# Reading a nanobody interface on a MaoC/PaaZ domain

The starting design is a 114-residue nanobody that lays CDR1, CDR3 and part of its framework against the strands and loops of its target, a MaoC/PaaZ C-terminal domain-containing protein from Actinomycetes.

Target: MRSGELHPLGPVAMTESEIRAFAEQWDPLPIHVGDGGPFGGVIASGLHTFAVFQRLAVDAAYSSWAVVAGRAIREMVLPRPVFPGDVLTGWVRINRAAPPRNGMVQLEVEGRLANQHNEPVLTLLIASYVQTRAAFDHSVE

Starting nanobody: DVQLQESGGGLVQAGGSLRLSCAASGSTSDLVMMGWWRQAPGKEREFVARINTNGKRDLADSVKGRFTISIDSAENTLALQMNRLKPEDTAVYYCFAQTEDSYWGQGTQVTVSS

In silico complex, binder last:
């Protein structure tokens, strides 16, 4: 695996129906399920934005990294709301890898999603464990 | 910054073909991906195809076998060859490009008559 290389994510559209459905199940605050918020409609739950990031990251990169376990989300920042109709793009990259121990490497992983105006909606710093052999030899094509 | 210039849209009968082009200029050395999305009237924008700078391609199921995506690295030009077009392919087609940031073209209209 290569430190610093950007793995592109998306584009993915965030629809109002998906925003409401996720929020009804997982985060039913009024700003996510109702029309009464300060934004003139719903905004996506931050948990939804993270779930979208995770799905895209698995498809773009993680499935080839032989991820054994997530260790920590060190930082998650939600700088800006996600509105219905937003198109999210971004990337994930390895910032650094710790020396191998017992066939495992701890990675520091950085991720970002932004809207169609390149305004960040999610930034992440994540620690994960991967197997040295599989993570090093297998990239997603 | 990356600038995108699209061409090749138009009107075609069902079963016909079109080739869309998108020329990328500016800070193109940082490109990691280019692709195409489309938006039909009254519908949400949907993914069509993308190609990474390592040559990996991905196409939507609805266009596999009919559309081909390619990039001419000498001219930084993305192409979408669209064959066996159907009326449901009618949409505005948008080029996009990704560096640390994303860039979108203005769109080109494709209309497929029955």
């Amino acid at each position: 695996m290569r430190s610093g290389e950007l793995h592109p994510l998306g584009p993915v559209a965030m629809t109002e129906s998906e925003i409401r459905a996720f929020a009804e199940q997982w985060d039913p605050l009024p700003i996510h399920v109702g029309d009464g918020g300060p934004f003139g409609g719903v905004i996506a739950s931050g948990l939804h934005t993270f779930a979208v990031f995770q799905r895209l990251a698995v498809d773009a990169a993680y499935s080839s990294w032989a991820v054994v376990a997530g260790r920590a989300i060190r930082e998650m920042v939600l700088p800006r709301p996600v509105f219905p109709g937003d198109v999210l793009t971004g990337w994930v990259r390895i910032n650094r890898a710790a020396p191998p121990r017992n066939g495992m490497v701890q990675l520091e992983v950085e991720g970002r999603l932004a809207n169609q105006h390149n305004e960040p909606v999610l930034t992440l710093l994540i620690a994960s464990y991967v197997q040295t052999r599989a993570a090093f030899d297998h990239s997603v094509e | 910054d990356v600038q995108l210039q699209e061409s090749g849209g138009g009107l075609v009968q069902a079963g016909g073909s079109l080739r869309l082009s998108c020329a990328a200029s500016g800070s193109t050395s940082d490109l990691v991906m280019m692709g195409w999305w489309r938006q039909a009237p009254g519908k949400e924008r949907e993914f069509v195809a993308r190609i990474n700078t390592n040559g990996k391609r991905d196409l939507a199921d609805s266009v596999k076998g009919r559309f081909t995506i390619s990039i001419d690295s000498a001219e930084n030009t993305l192409a979408l060859q669209m064959n066996r077009l159907k009326p449901e392919d009618t949409a505005v087609y948008y080029c996009f490009a990704q560096t640390e940031d994303s860039y979108w073209g203005q769109g080109t209209q494709v209309t497929v008559s029955s």

Numbering is sequential along each chain, not by an antibody scheme. The binder's Val32 and Met33 rest on target Pro8, while its Trp37, Phe96 and Trp104 gather around target Pro11. Binder residues 100 to 102 reach the target's Thr89, Arg112 and Asn118. Every structure and change in binding here is computed, not measured.

## M33Y and D101Y

Good or bad for binding: M33Y with D101Y? Bad, by prediction. Binder Met33 touches target Pro8, and Asp101 forms a salt bridge with target Arg112. The tyrosines add bulk and remove that charge, but the mutant cannot be placed reliably, and either edit could be responsible.

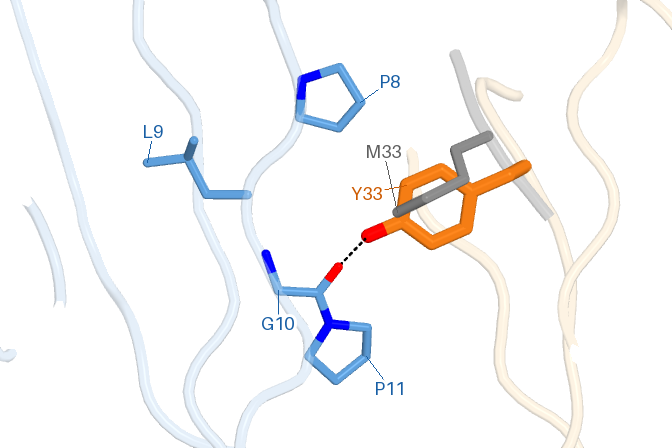
M33Y beside target Pro8 to Pro11, with the old side chain gray, the new one orange and target residues blue. Here and below, any dashes link polar atoms that lie close in one sampled model; the text goes by what most predictions agree on, which may be fewer bonds.

## V32P

Frankly, is V32P bad news? Yes, predicted binding suffers. Binder Val32 leans on target Pro8, whereas the mutant finds no convincing fit. Proline restricts the backbone and may distort CDR1.

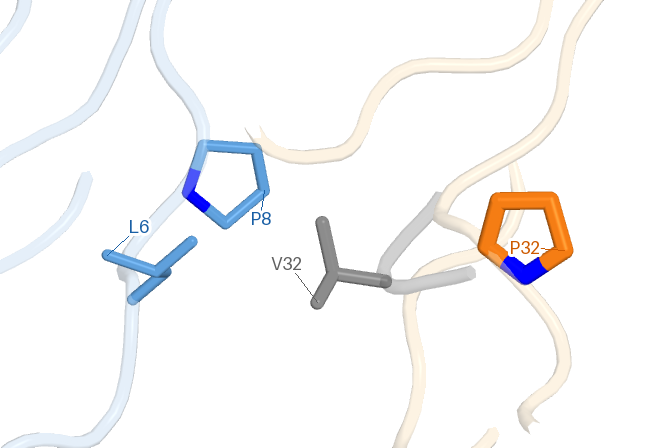
V32P, overlaid on the earlier pose, near target Leu6 and Pro8.

## F96Y and Q98F

Should F96Y and Q98F go into affinity maturation? No; they seem to undermine modelled binding severely. Binder Phe96 meets target Pro11, while Gln98 grazes target Pro8, Thr89 and Gly90. Larger side chains might crowd this patch, though no dependable pose emerges to confirm it.

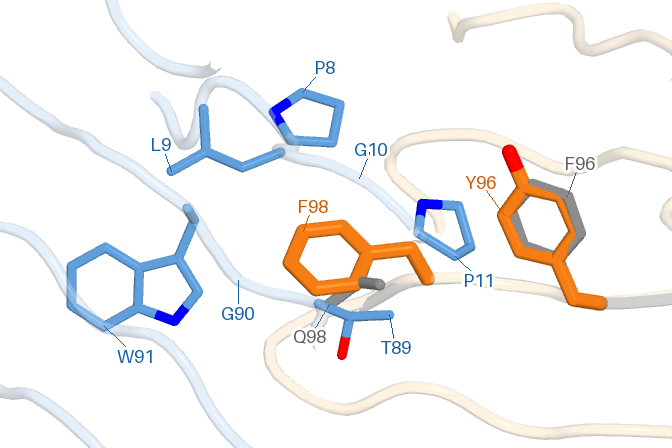
F96Y and Q98F, overlaid on the earlier pose, near target Pro11 and Thr89.

## M33L and K56N

Is binding diminished with M33L and K56N? Yes, sharply, in the prediction. Binder Met33 contacts target Pro8, and Lys56 in CDR2 has no lasting partner. The mutant's placement is uncertain, leaving so large a loss unexplained.

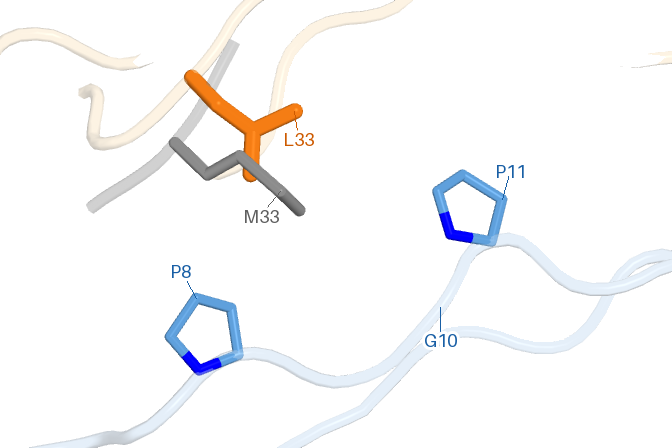
M33L near target Pro8, Gly10 and Pro11.

## M33Q and Q98L

True or false: M33Q with Q98L boosts affinity? True, predicted affinity rises, and this becomes the running best. Binder Leu98 settles against target Thr89, which glutamine only brushed, while Gln33 leaves target Pro8 and skims Gly10 and Pro11.

Elsewhere, binder Phe96 reaches Thr89 too, and framework Glu44 meets target Gly85 and hydrogen-bonds to the target's Glu16 backbone. The nanobody may be seated better overall, but neither edit can claim sole credit.

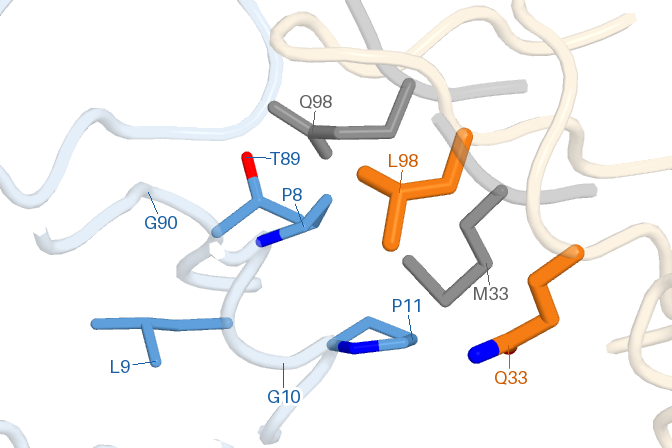
M33Q and Q98L near target Gly10, Pro11 and Thr89.

## E100D and D101P

Are E100D and D101P good or bad for binding? Very bad, as modelled. Binder Glu100 touches target Leu6, and both it and Asp101 engage target Arg112. No reliable pose survives; shortening one acid and replacing the other with proline may reshape CDR3.

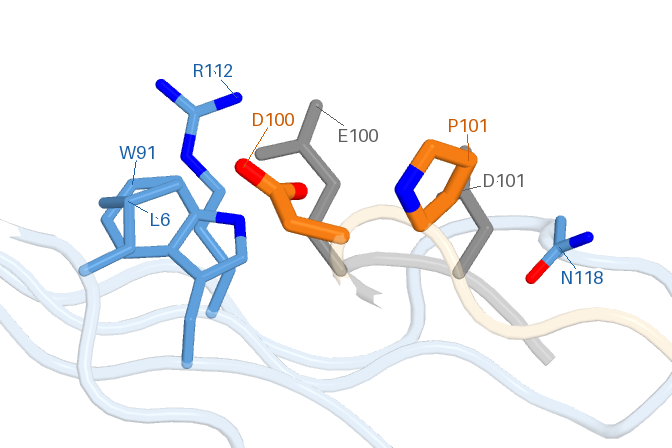
E100D and D101P near target Leu6, Trp91, Arg112 and Asn118.

## S102Q

Is S102Q bad news for binding? No, good news: predicted binding rises, and the edit joins the running best. Binder Ser102 contacts target Thr89 and Asn118. Glutamine keeps the backbone hydrogen bond to Asn118, gives up the other bond to it, and adds bonds to Thr89 and the target backbone at Val87 and Asn115. It also lies against target Val87 and Gln116.

Its longer reach probably finds polar groups that serine cannot. Meanwhile, binder Gln33 closes onto target Pro11, and binder Phe96 leaves Thr89.

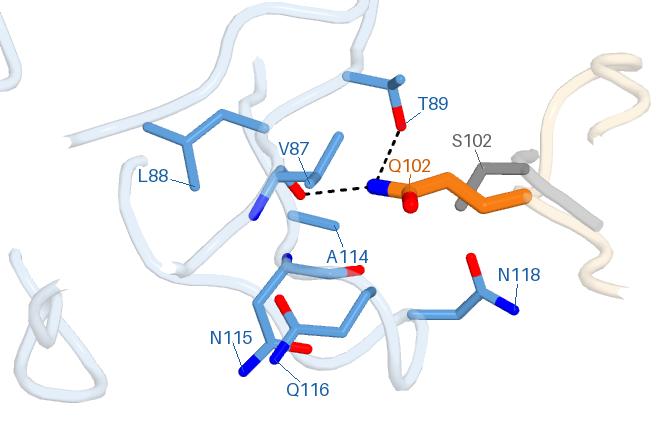
S102Q among target Val87, Thr89, Asn115, Gln116 and Asn118.

## L98I

Does L98I belong in the maturation round? No; it seems to weaken predicted binding greatly. Binder Ile98 keeps leucine's contact with target Thr89 and even adds Pro11, so contacts do not explain the loss. Branching nearer the backbone may fit awkwardly.

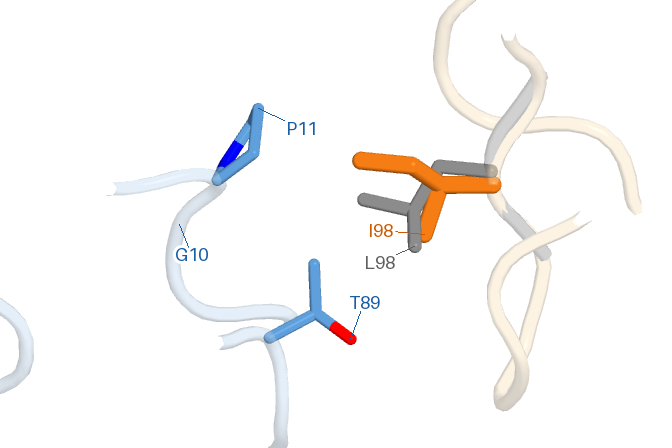
L98I near target Gly10, Pro11 and Thr89.

## Q33V and D101T

Is binding diminished in the mutant with Q33V and D101T? Yes, computed binding falls steeply. Binder Val33 loses glutamine's hold on target Pro11, and Gln102 stops resting against target Val87. Binder Thr101 touches target Asn118 as aspartate did, but without the charge. Either change could matter.

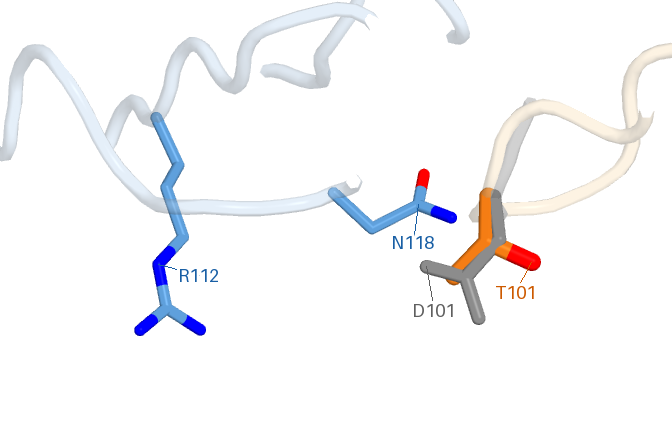
D101T near target Arg112 and Asn118.

## V32W

True or false: V32W raises affinity? True, modelled affinity goes up, and Trp32 enters the running best. Where the binder's valine touches only target Pro8, tryptophan spans Leu6 as well. Covering more nonpolar surface plausibly outweighs the packing lost between binder Gln102 and target Val87.

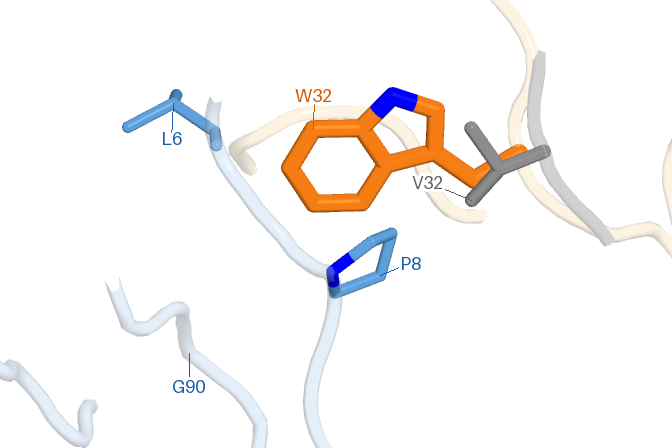
V32W near target Leu6, Pro8 and Gly90.

## Q33G

Good or bad for binding: Q33G? Bad, the prediction says. Binder Gln33 rests on target Pro11, and glycine has no side chain to replace it. The lost contact, or a looser CDR1, may be the cost.

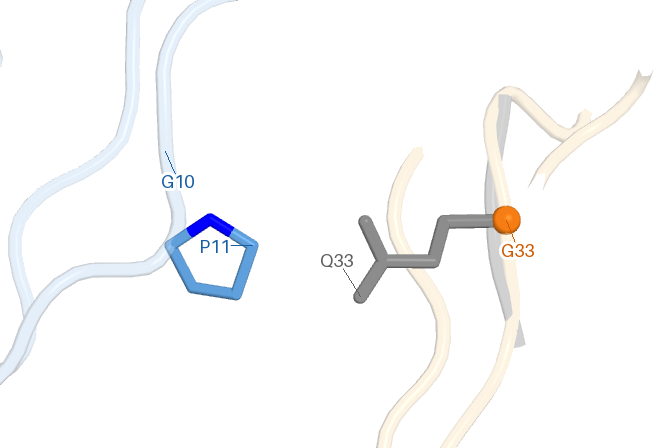
Q33G near target Gly10 and Pro11.

## N52D and L98Q

Honestly, are N52D and L98Q bad news? No, they are predicted to be about neutral, so the running best stands. Binder position 52 has no steady target contact either way. The restored Gln98 keeps leucine's contact with target Thr89 and hydrogen-bonds to the target's Leu9 backbone. Binder Gln33 bonds to the backbone of target Gly10, and Gln102 again lies against target Val87. In this setting, leucine looks replaceable.

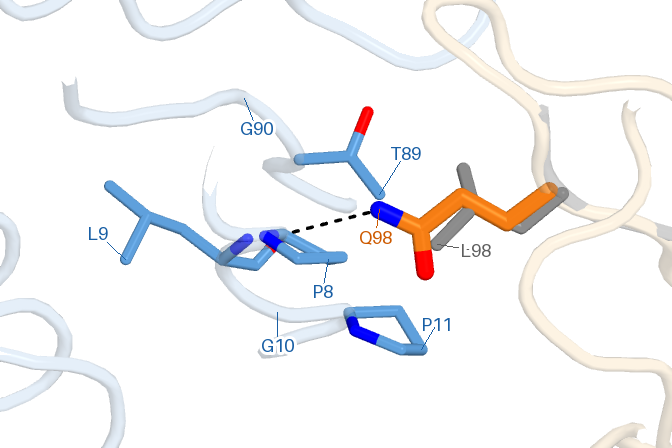
L98Q near target Leu9, Gly10 and Thr89.

## N54K

Should N54K go into maturation? It is optional; predicted binding seems unaffected, and the edit is not kept. Neither asparagine nor lysine at this binder CDR2 position steadily touches the target.

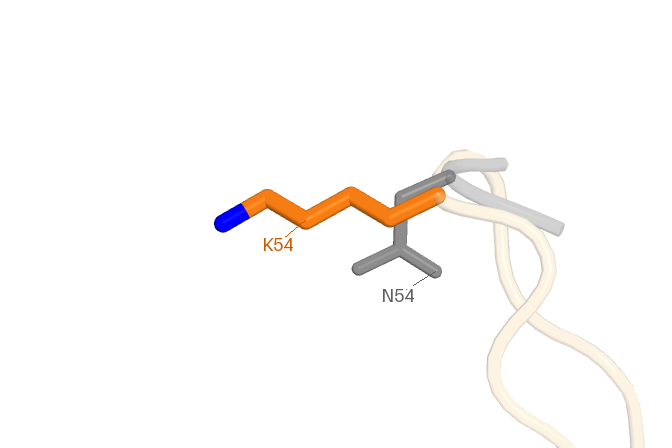
N54K, with no target residue close enough to draw.

## L98E

Does L98E diminish binding? Yes, heavily, as computed. Binder Leu98 sits against target Thr89, while the mutant has no trustworthy pose. Since similarly sized glutamine is tolerated, burying a charge is a likely problem.

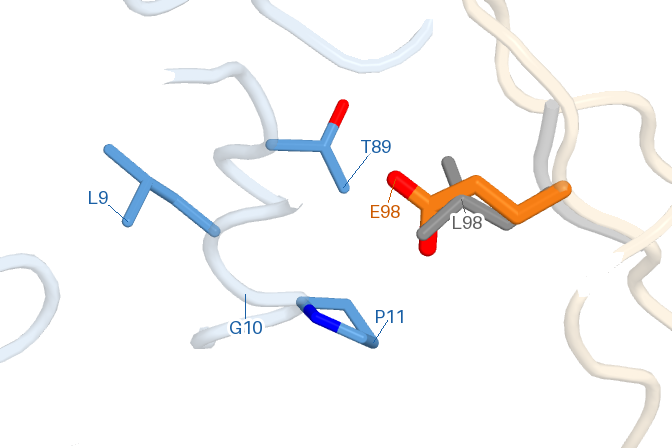
L98E, overlaid on the earlier pose, near target Leu9, Pro11 and Thr89.

## Q33G and L98Q

True or false: Q33G with L98Q boosts affinity? False; predicted affinity stays about level, and the running best is unchanged. Binder Gly33 again loses target Pro11, but Gln98 holds target Thr89 and bonds to the Leu9 backbone, while binder Gln102 regains its packing against target Val87. Because Q33G alone does worse, Gln98 appears to compensate.

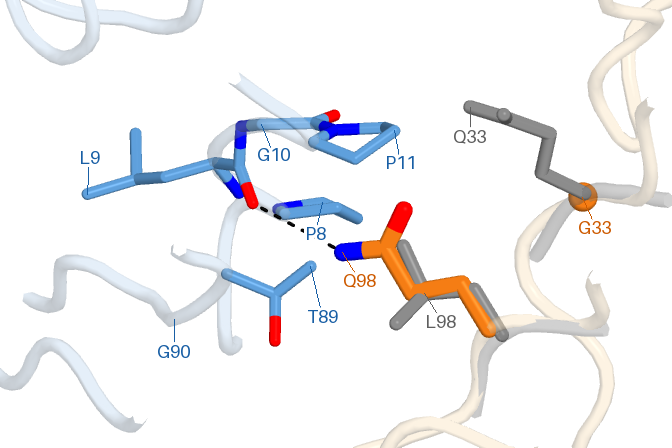
Q33G and L98Q near target Leu9, Pro11 and Thr89.

## Q102W

Is Q102W good or bad for binding? Very bad, by prediction, with no settled pose. Binder Gln102 hydrogen-bonds to target Val87, Thr89 and Asn115, a network that tryptophan's bulky ring probably cannot reproduce.

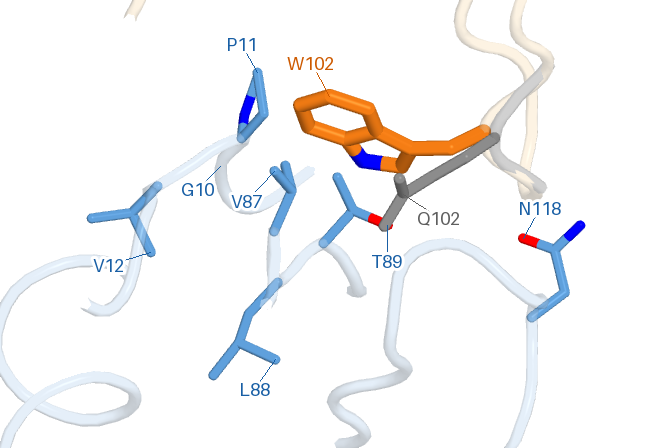
Q102W, overlaid on the earlier pose, near target Val87, Thr89 and Asn118.

## W32V and Q102G

Do W32V and Q102G spell bad news? Yes, modelled binding suffers greatly. Binder Val32 keeps target Pro8 but loses Leu6, and Gly102 retains only the backbone bond to target Asn118. Binder Glu100 also lets go of target Trp91. Gains elsewhere, such as binder Trp37 meeting target Val12, apparently fall short. Both edits remove residues that helped individually, so both probably contribute.

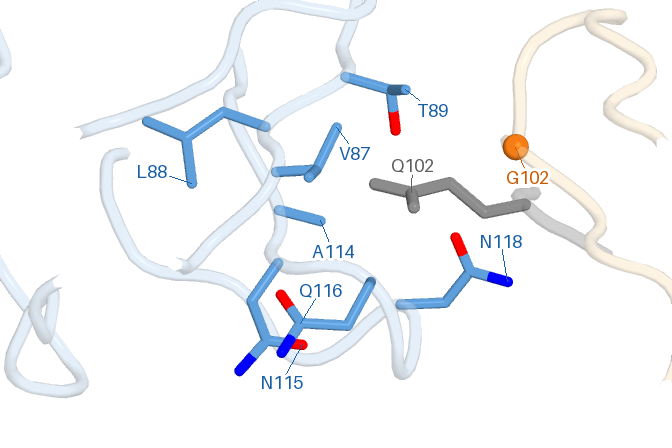
Q102G near target Val87, Thr89, Asn115 and Asn118.

## R57T

Is binding diminished in the R57T mutant? No, predicted binding is essentially unchanged, and the running best stays. Neither arginine nor threonine at this binder CDR2 site finds a lasting target partner.

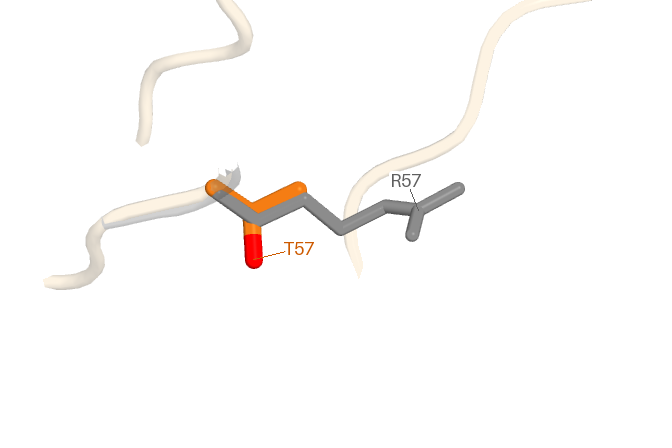
R57T, with no target residue near enough to show.

## What this target wants

The overall best carries V32W, M33Q, Q98L and S102Q. Its interface is confidently modelled, and it is predicted to bind far better than the start.

Final nanobody: DVQLQESGGGLVQAGGSLRLSCAASGSTSDLWQMGWWRQAPGKEREFVARINTNGKRDLADSVKGRFTISIDSAENTLALQMNRLKPEDTAVYYCFALTEDQYWGQGTQVTVSS

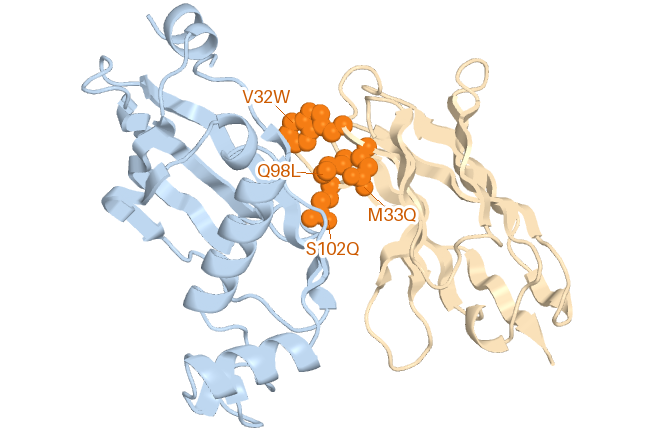
The final complex, with the target pale blue, the binder pale orange and side chains that differ from the start as orange spheres.

The predictions most clearly favor a broad aromatic at binder position 32, covering target Leu6 and Pro8, and glutamine at 102, reaching target Thr89 and the nearby backbone. Binder position 98 accepts leucine or glutamine against Thr89. Glutamine suits position 33 beside target Pro11, although glycine passes when 98 is glutamine.

They also favor keeping the binder's acidic CDR3 pair: in the final model, Glu100 engages target Trp91 and forms the salt bridge with Arg112, while Asp101 touches target Asn118. Binder Trp37, Phe96 and Trp104 supply aromatic cover for the patch around target Pro11 and Val87, and binder Glu44 bonds to the target's Glu16 backbone despite their like charges. None of these positions is tested alone.

On the binder, the predictions disfavor proline at 32, isoleucine or glutamate at 98, and tryptophan at 102. They offer little reason to edit the CDR2 positions tried, which make no steady contact with the target.